The surface that the nanobody covers on its target, a DUF4404 family protein from Gemmatimonadota, is mostly helical and rich in charged side chains, with a loop near the C-terminus along one edge. All structures and effects described here come from computation, and none has been measured experimentally.

Target sequence: MTETQERLRQRLSAIHAEALRVHDSPVRADQLSAQIQEIHAGLPDAEVGDEQRIRITGSLEDALRVLRRDDDGREAARHLQAALGQLDGGGPRRPSPFLDD

Starting nanobody: QVQLQESGGGLVQAGGSLRLSCAASGTTFDIRVRGWYRQAPGKERELVAGITLLGSAEYADSVKSRFTISRDNAKNTVYLQMNSLKPEDTAVYYCAAFRNTPSGTNYWGQGTQVTVSS

Backbone model:
């Protein structure tokens, strides 16, 4: 039942491409919103780090907001791209960036 | 252009409670995720809790049911209510703010010390 990071990336990539095709269509925006909601509902069980999960959750919520409010596929795509970035940036981290500047 | 100011840290006995606050100022309109991290001596910094603009929250397993993150969007402030504190919760606690971008640009507070004595 657990969604791997690779499968999540593939689903987010496909949805990002669909967002670019919405062209302010309410029908396409509704279809995309349903796909995003499915991913959002599965995030608690996905095999990602806690930081990745909360950041991806935030990006998906923002994508849903602009689709539902404005049917705005282009803005939704920007939020989905941010979600993809959290997966790609989830590799080994350097020593803490929180040390004194 | 984002400044974070923490408050509420201190010394408390085991079993006690503290409430941390983090006020944000500056250009915050695209800051969607806020969080608390902690770092104990000799350990790496770890996520304690995170919260989205809509109120979805995540917690480290070690603090679930004891800690609650919340936010007041009108005051641009996040809170961490820490109950049933244990000596292993002793750390410097940092609040964090994350832009919704692929790079995930982060802003950090200066940190506040929490010390839990047995």

Numbering runs sequentially along each chain, not by an antibody scheme. At the start, CDR1 and CDR2 lie along the target helix spanning D50 to D62, CDR3 reaches across to the helix bearing H79 and Q86, and framework residues meet target D50, E51 and the C-terminal loop. Every substitution is made in the nanobody, and each variant is compared with its parent, the best design up to that point.

L54A shortens a CDR2 leucine that rests against target E61. Predicted binding is essentially unchanged, and the parent is kept. The alanine only grazes E61, while framework W108 picks up contact with target P95. Leucine against a charged side chain probably contributes little.

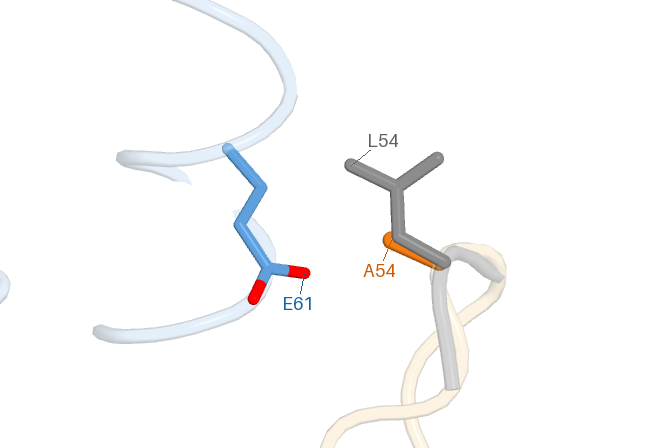
L54A beside target E61, with the old side chain in gray, the new one in orange and target residues in blue. Here and below, any dashes link polar atoms that lie close in one sampled model; the discussion ignores those that don't recur across predictions.

G50A adds a methyl group to a CDR2 glycine that just brushes target I54. The substitution is computed to be unfavorable and is dropped. Alanine does lie against I54, ordinarily a good hydrophobic pairing, so the contacts alone do not explain the loss. The space may be too tight for even a small side chain.

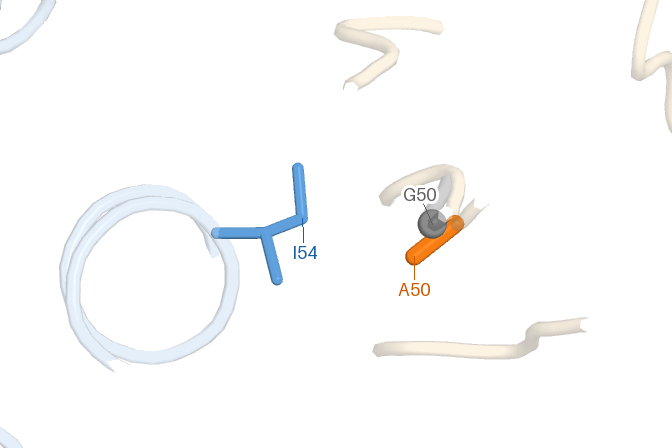
G50A and target I54.

R32Q replaces a CDR1 arginine that forms a salt bridge with target D62 but also sits close to target R65. Predicted binding is improved, and this variant becomes the parent. The pose shifts, and glutamine settles against target G58 and D62, hydrogen bonding to D62 and to the G58 backbone. A neutral amide probably suits this spot because it engages the acid without being repelled by the neighboring arginine.

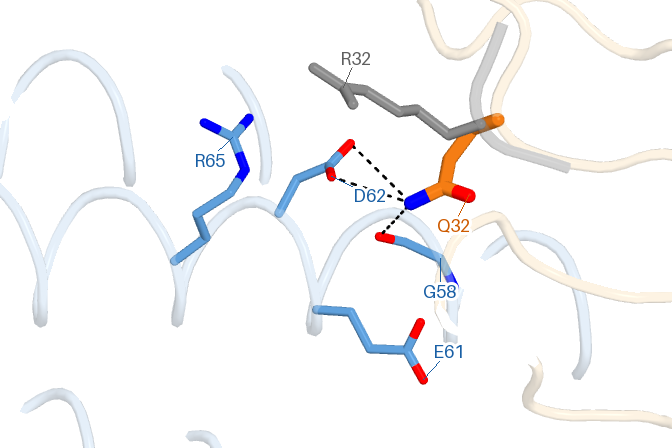
R32Q with target G58, E61, D62 and R65.

The next variant combines S56G, A57D and F98Y. In CDR2, S56 hydrogen bonds to target E61 and A57 skims target I54, while F98 in CDR3 leans on target R55. The combination is predicted to be deleterious and is set aside. Tyrosine keeps R55 and adds a hydrogen bond to target Q86, but the pose moves, G56 and D57 make only marginal contact, and binder N100 loses its bond to target D62. The blame cannot be assigned to any one substitution.

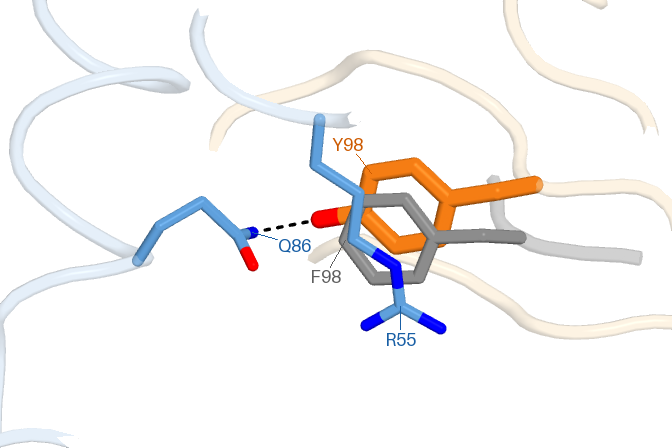
F98Y with target R55 and Q86.

F98D, on its own, puts an acid in place of the ring that lies against target R55. Predicted binding is sharply reduced, and no reliable complex is modelled. An aspartate beside an arginine looks attractive on paper, but the site apparently needs the broad, nonpolar face of the ring more than a complementary charge.

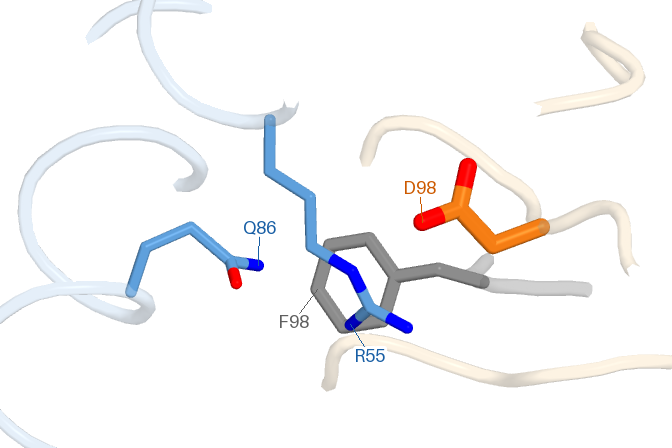
F98D with target R55 and Q86.

Q32R, L54S and A57T together alter the glutamine bonded to target G58 and D62, the leucine on target E61 and the alanine near target I54. This variant is computed to be strongly unfavorable. It yields no trustworthy pose, so there are no contacts to interpret. Arginine at 32 has already fared less well than glutamine, though the other changes may contribute.

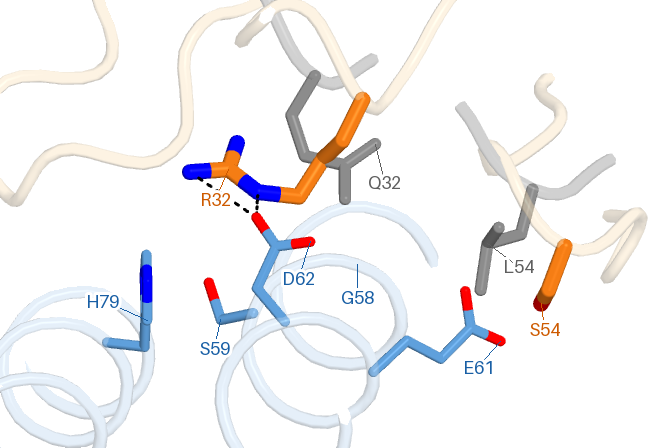
Q32R and L54S with target G58, S59, E61, D62 and H79.

Pairing Q32R with S56A changes that same glutamine and removes the hydroxyl bonded to target E61. Predicted binding is greatly reduced, and Q32 and S56 stay. The arginine regains its salt bridge to target D62 along with its proximity to target R65, and the alanine makes only glancing contacts. Repulsion from R65 is a plausible cost, but the two effects are not separated here.

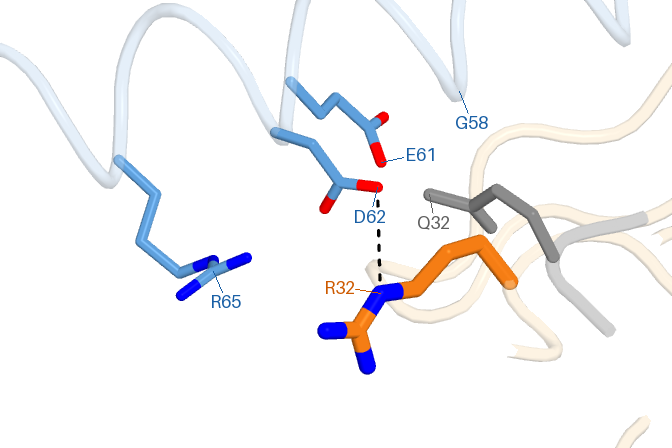
Q32R with target G58, E61, D62 and R65.

S56G, Y59R and F98I change the serine bonded to target E61, a CDR2 tyrosine at the fringe of target D50, and the ring on target R55. The set is computed to be unfavorable and is discarded. R59 gains no salt bridge with D50, and isoleucine still contacts R55. Glycine gives up the serine's bond, although binder Q32 and the backbone of binder L54 now bond to E61. These contacts single out no culprit.

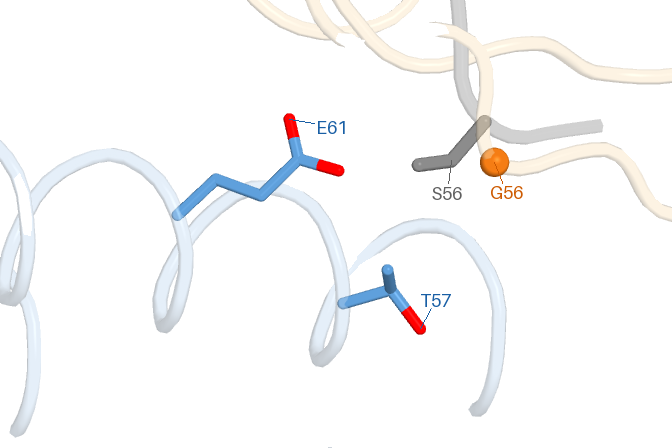
S56G with target T57 and E61.

S56R alone exchanges the serine's hydrogen bond to target E61 for a long, basic side chain. It is predicted to be deleterious and is not kept. The arginine lies against target T57 without pairing with E61, which again bonds to binder Q32 and L54. Binder T52 loses contact with target G58, and binder E58 with target D50, suggesting that the extra bulk unsettles CDR2.

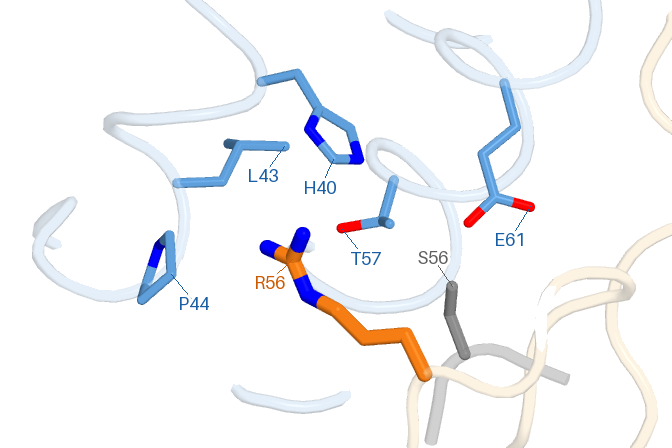
S56R with nearby target residues, including T57 and E61.

N106D acidifies a CDR3 asparagine that hydrogen bonds to target R55 and touches target P92. The substitution is predicted to be about neutral, so the parent stands. Aspartate forms a salt bridge with R55, but the cost of drawing a charge out of water may cancel that gain.

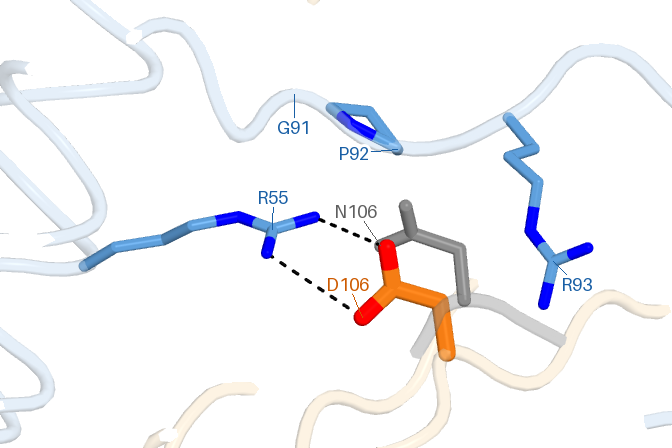
N106D with target R55, G91, P92 and R93.

G50W, S56G and Y59F come together in CDR2, where G50 is close to target I54, S56 bonds to target E61 and Y59 is near target D50. Predicted binding is markedly reduced. Tryptophan reaches target R55 in a shifted pose, position 56 has no stable contact, and binder Q32 loses its packing against target G58 and D62 and its bond to G58. The large ring may be levering the nanobody out of place, although it is not the only change.

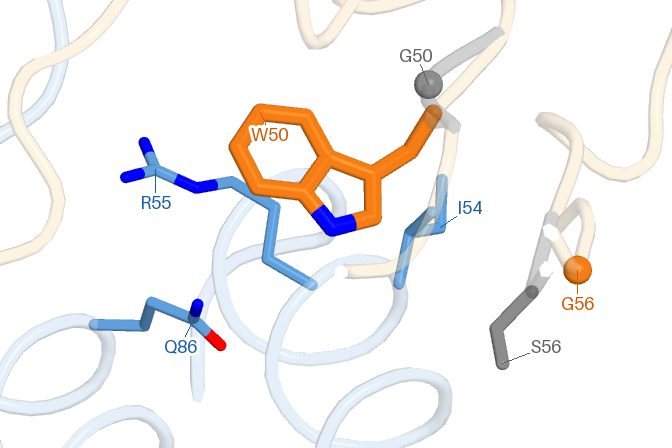
S56G and G50W with target I54, R55 and Q86, the parent superimposed on the variant's pose.

G50W is then made alone, at the glycine facing target I54. It is computed to be highly unfavorable, and no dependable binding mode emerges. Tryptophan is therefore enough to cause a large predicted loss. Taken with the alanine result, this suggests that there is little room for any side chain here, and glycine is retained.

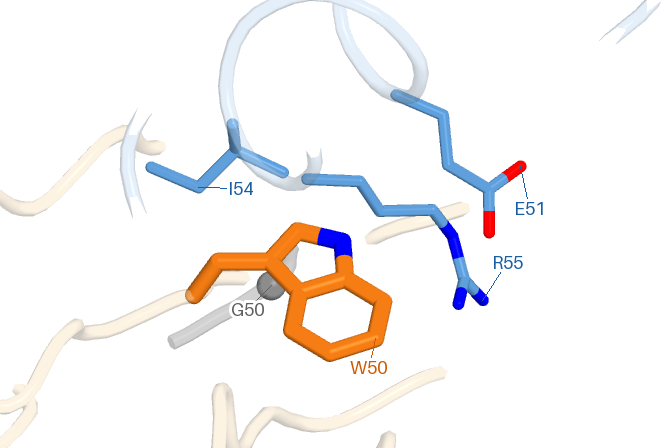
G50W with target E51, I54 and R55.

T101R, P102F and N106R remodel CDR3. In the parent, the T101 backbone bonds to target Q86, P102 sits on target Q81 and A82, and N106 bonds to target R55. The trio is predicted to be strongly deleterious and is rejected. R101 forms a salt bridge with target E75, F102 contacts target R78 and Q81, and R106 pairs with target E51 while lying close to R55. That like-charge encounter and the lost hydrogen bonds may outweigh the new ion pairs.

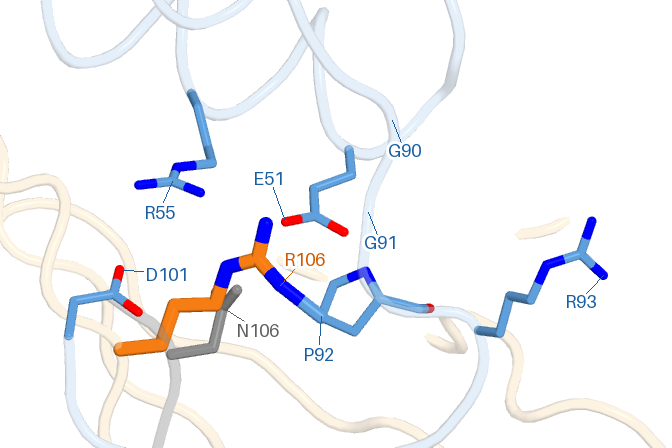
N106R with surrounding target residues, including E51, R55 and P92.

S56A and N100D remove the hydroxyl bonded to target E61 and acidify a CDR3 asparagine that bonds to target S59 and D62. The pair is computed to be favorable and becomes the new parent. Aspartate keeps S59 and bonds to target H79, despite sitting near the like-charged D62. Alanine makes little contact, and binder Q32 and the L54 backbone take up E61. The histidine bond is a plausible source of the gain, though neither change is isolated; the serine's bond is evidently dispensable in this setting.

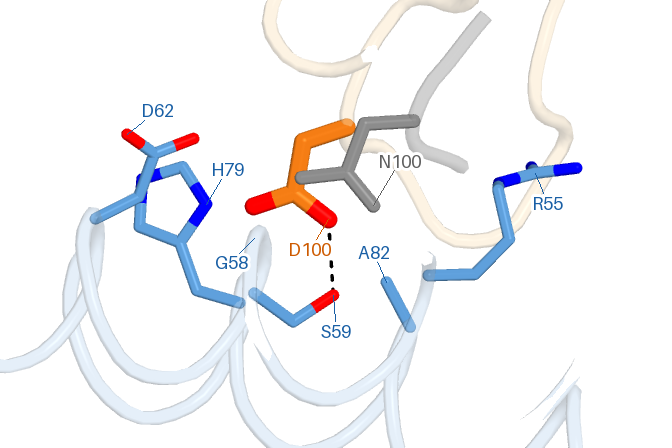
N100D with surrounding target residues, including S59, D62 and H79.

L53I, T101L and N106T each alter a residue that is only lightly engaged in this parent: L53 with target E61, T101 with target R78 and A82, and N106 with target R55. Predicted binding is improved, and all three are carried forward. I53 stays peripheral, L101 nestles against target R78 and H79, and T106 hydrogen bonds to R55. As the pose shifts, framework Y37 also bonds to R55, while binder Q32 gives up its bonds to target G58 and E61. Fuller CDR3 packing and a better-held R55 could explain the gain, which belongs to the set as a whole.

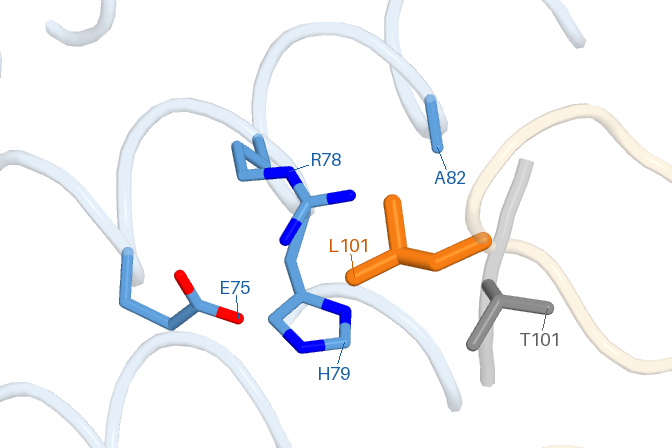
T101L with target E75, R78, H79 and A82.

G50D, F98Y and D100E change the glycine by target I54, the ring now touching target R55 and Q86, and the aspartate bonded to target S59 and H79. Predicted binding is severely reduced, with no credible pose. A charged side chain at the apparently cramped position 50 is a natural suspect, but the added hydroxyl and the longer acid cannot be cleared.

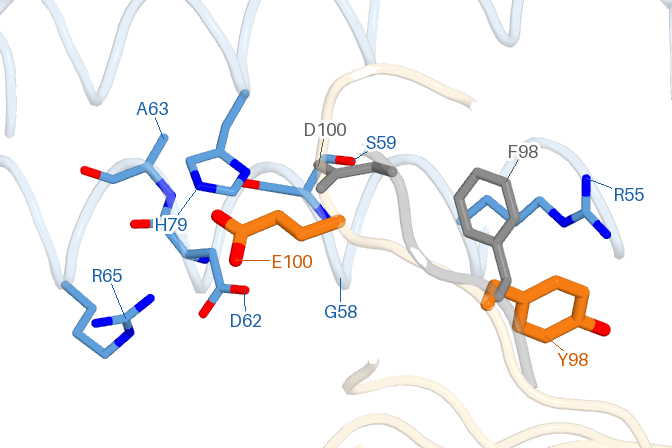
D100E and F98Y with target residues including R55, S59 and H79, the variant superimposed on the parent's pose.

E58S, D100R and L101M replace a CDR2 glutamate that pairs with target R53 near target D50, the aspartate on target S59 and H79, and the leucine on target R78 and H79. The variant is predicted to be highly deleterious and is not pursued. The R53 salt bridge disappears, methionine moves to target A82, and binder Y37 and T106 lose their bonds to target R55. R100 pairs with target D62 but lies near target R65, the same mixed environment that R32 meets. Any of these could contribute.

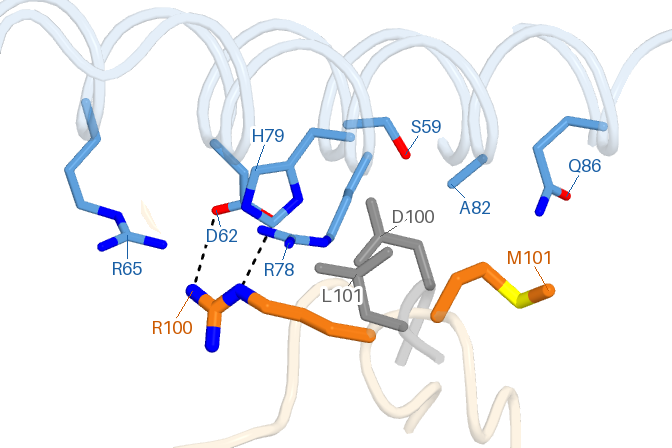
D100R and L101M with target residues including D62, R65, H79 and A82.

D100N and L101T restore the starting residues at the two CDR3 positions that contact target H79. The double reversion is computed to be very unfavorable, so D100 and L101 remain. Asparagine holds target S59 but not H79, and threonine merely brushes target A82. Binder Q32 recovers several contacts without making up the difference. The pair clearly matters to the prediction, probably through its grip around H79, though the share of each is unknown.

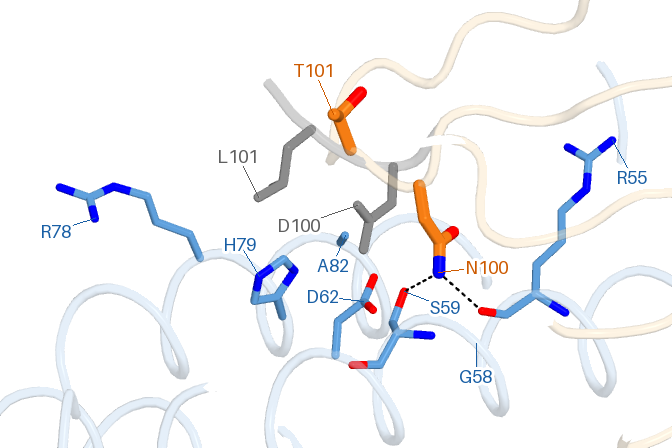
D100N and L101T with target residues including S59, R78, H79 and A82.

Q32R is made alone in this parent, where glutamine touches target G58 and bonds to target D62. Predicted binding is reduced, and the glutamine is kept. Arginine again bridges to D62 and approaches target R65. Binder D100 now also lies close to D62, and the L54 backbone loses its bond to target E61. The preference for glutamine thus holds in both directions and in different backgrounds, consistent with a penalty for positive charge beside R65.

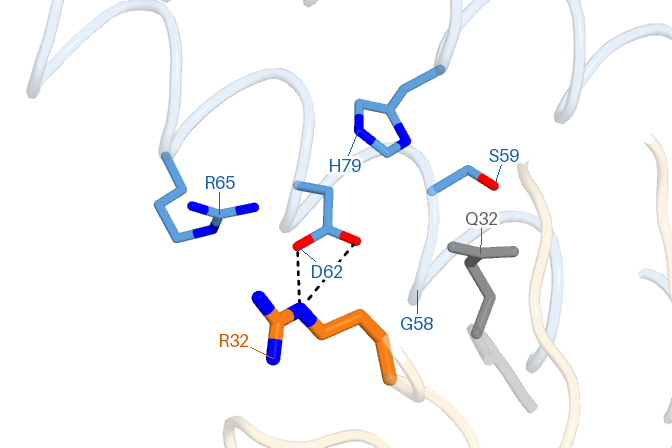
Q32R with target G58, S59, D62, R65 and H79.

The best design overall carries R32Q, L53I, S56A, N100D, T101L and N106T. Its predicted binding is greatly improved over the start, and its interface is modelled with confidence.

Final nanobody: QVQLQESGGGLVQAGGSLRLSCAASGTTFDIQVRGWYRQAPGKERELVAGITILGAAEYADSVKSRFTISRDNAKNTVYLQMNSLKPEDTAVYYCAAFRDLPSGTTYWGQGTQVTVSS

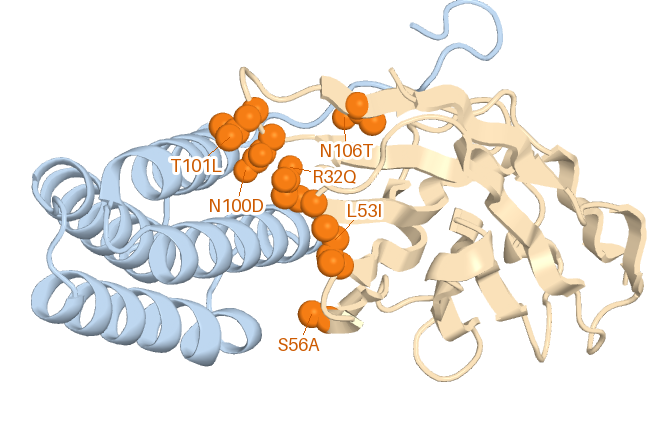
The final complex, with the target in pale blue, the nanobody in pale orange and the side chains that differ from the start as orange spheres.

For this target, the predictions favor a neutral amide at binder position 32 to engage target D62, glycine at 50 over target I54, and phenylalanine at 98 against target R55. They favor aspartate at 100 together with leucine at 101, covering target S59, R78 and H79. A small polar residue at 106 can bond to R55, with no evident gain from making it acidic, and a small residue, serine or alanine, serves at 56. Position 54 tolerates shortening to alanine. Binder Y37 on target E51 and R55, T52 on target E61, and E58 on target R53 also support the modelled interface, although none is tested alone.

The predictions argue against added bulk at 50, an acid at 98 and arginine at 32 or 56, and, less directly, against arginine at 100 or 106. Acidic and basic residues sit side by side on this surface, so a new salt bridge often brings a like charge with it. Well-fitted hydrogen bonds and packing are the better computed bet.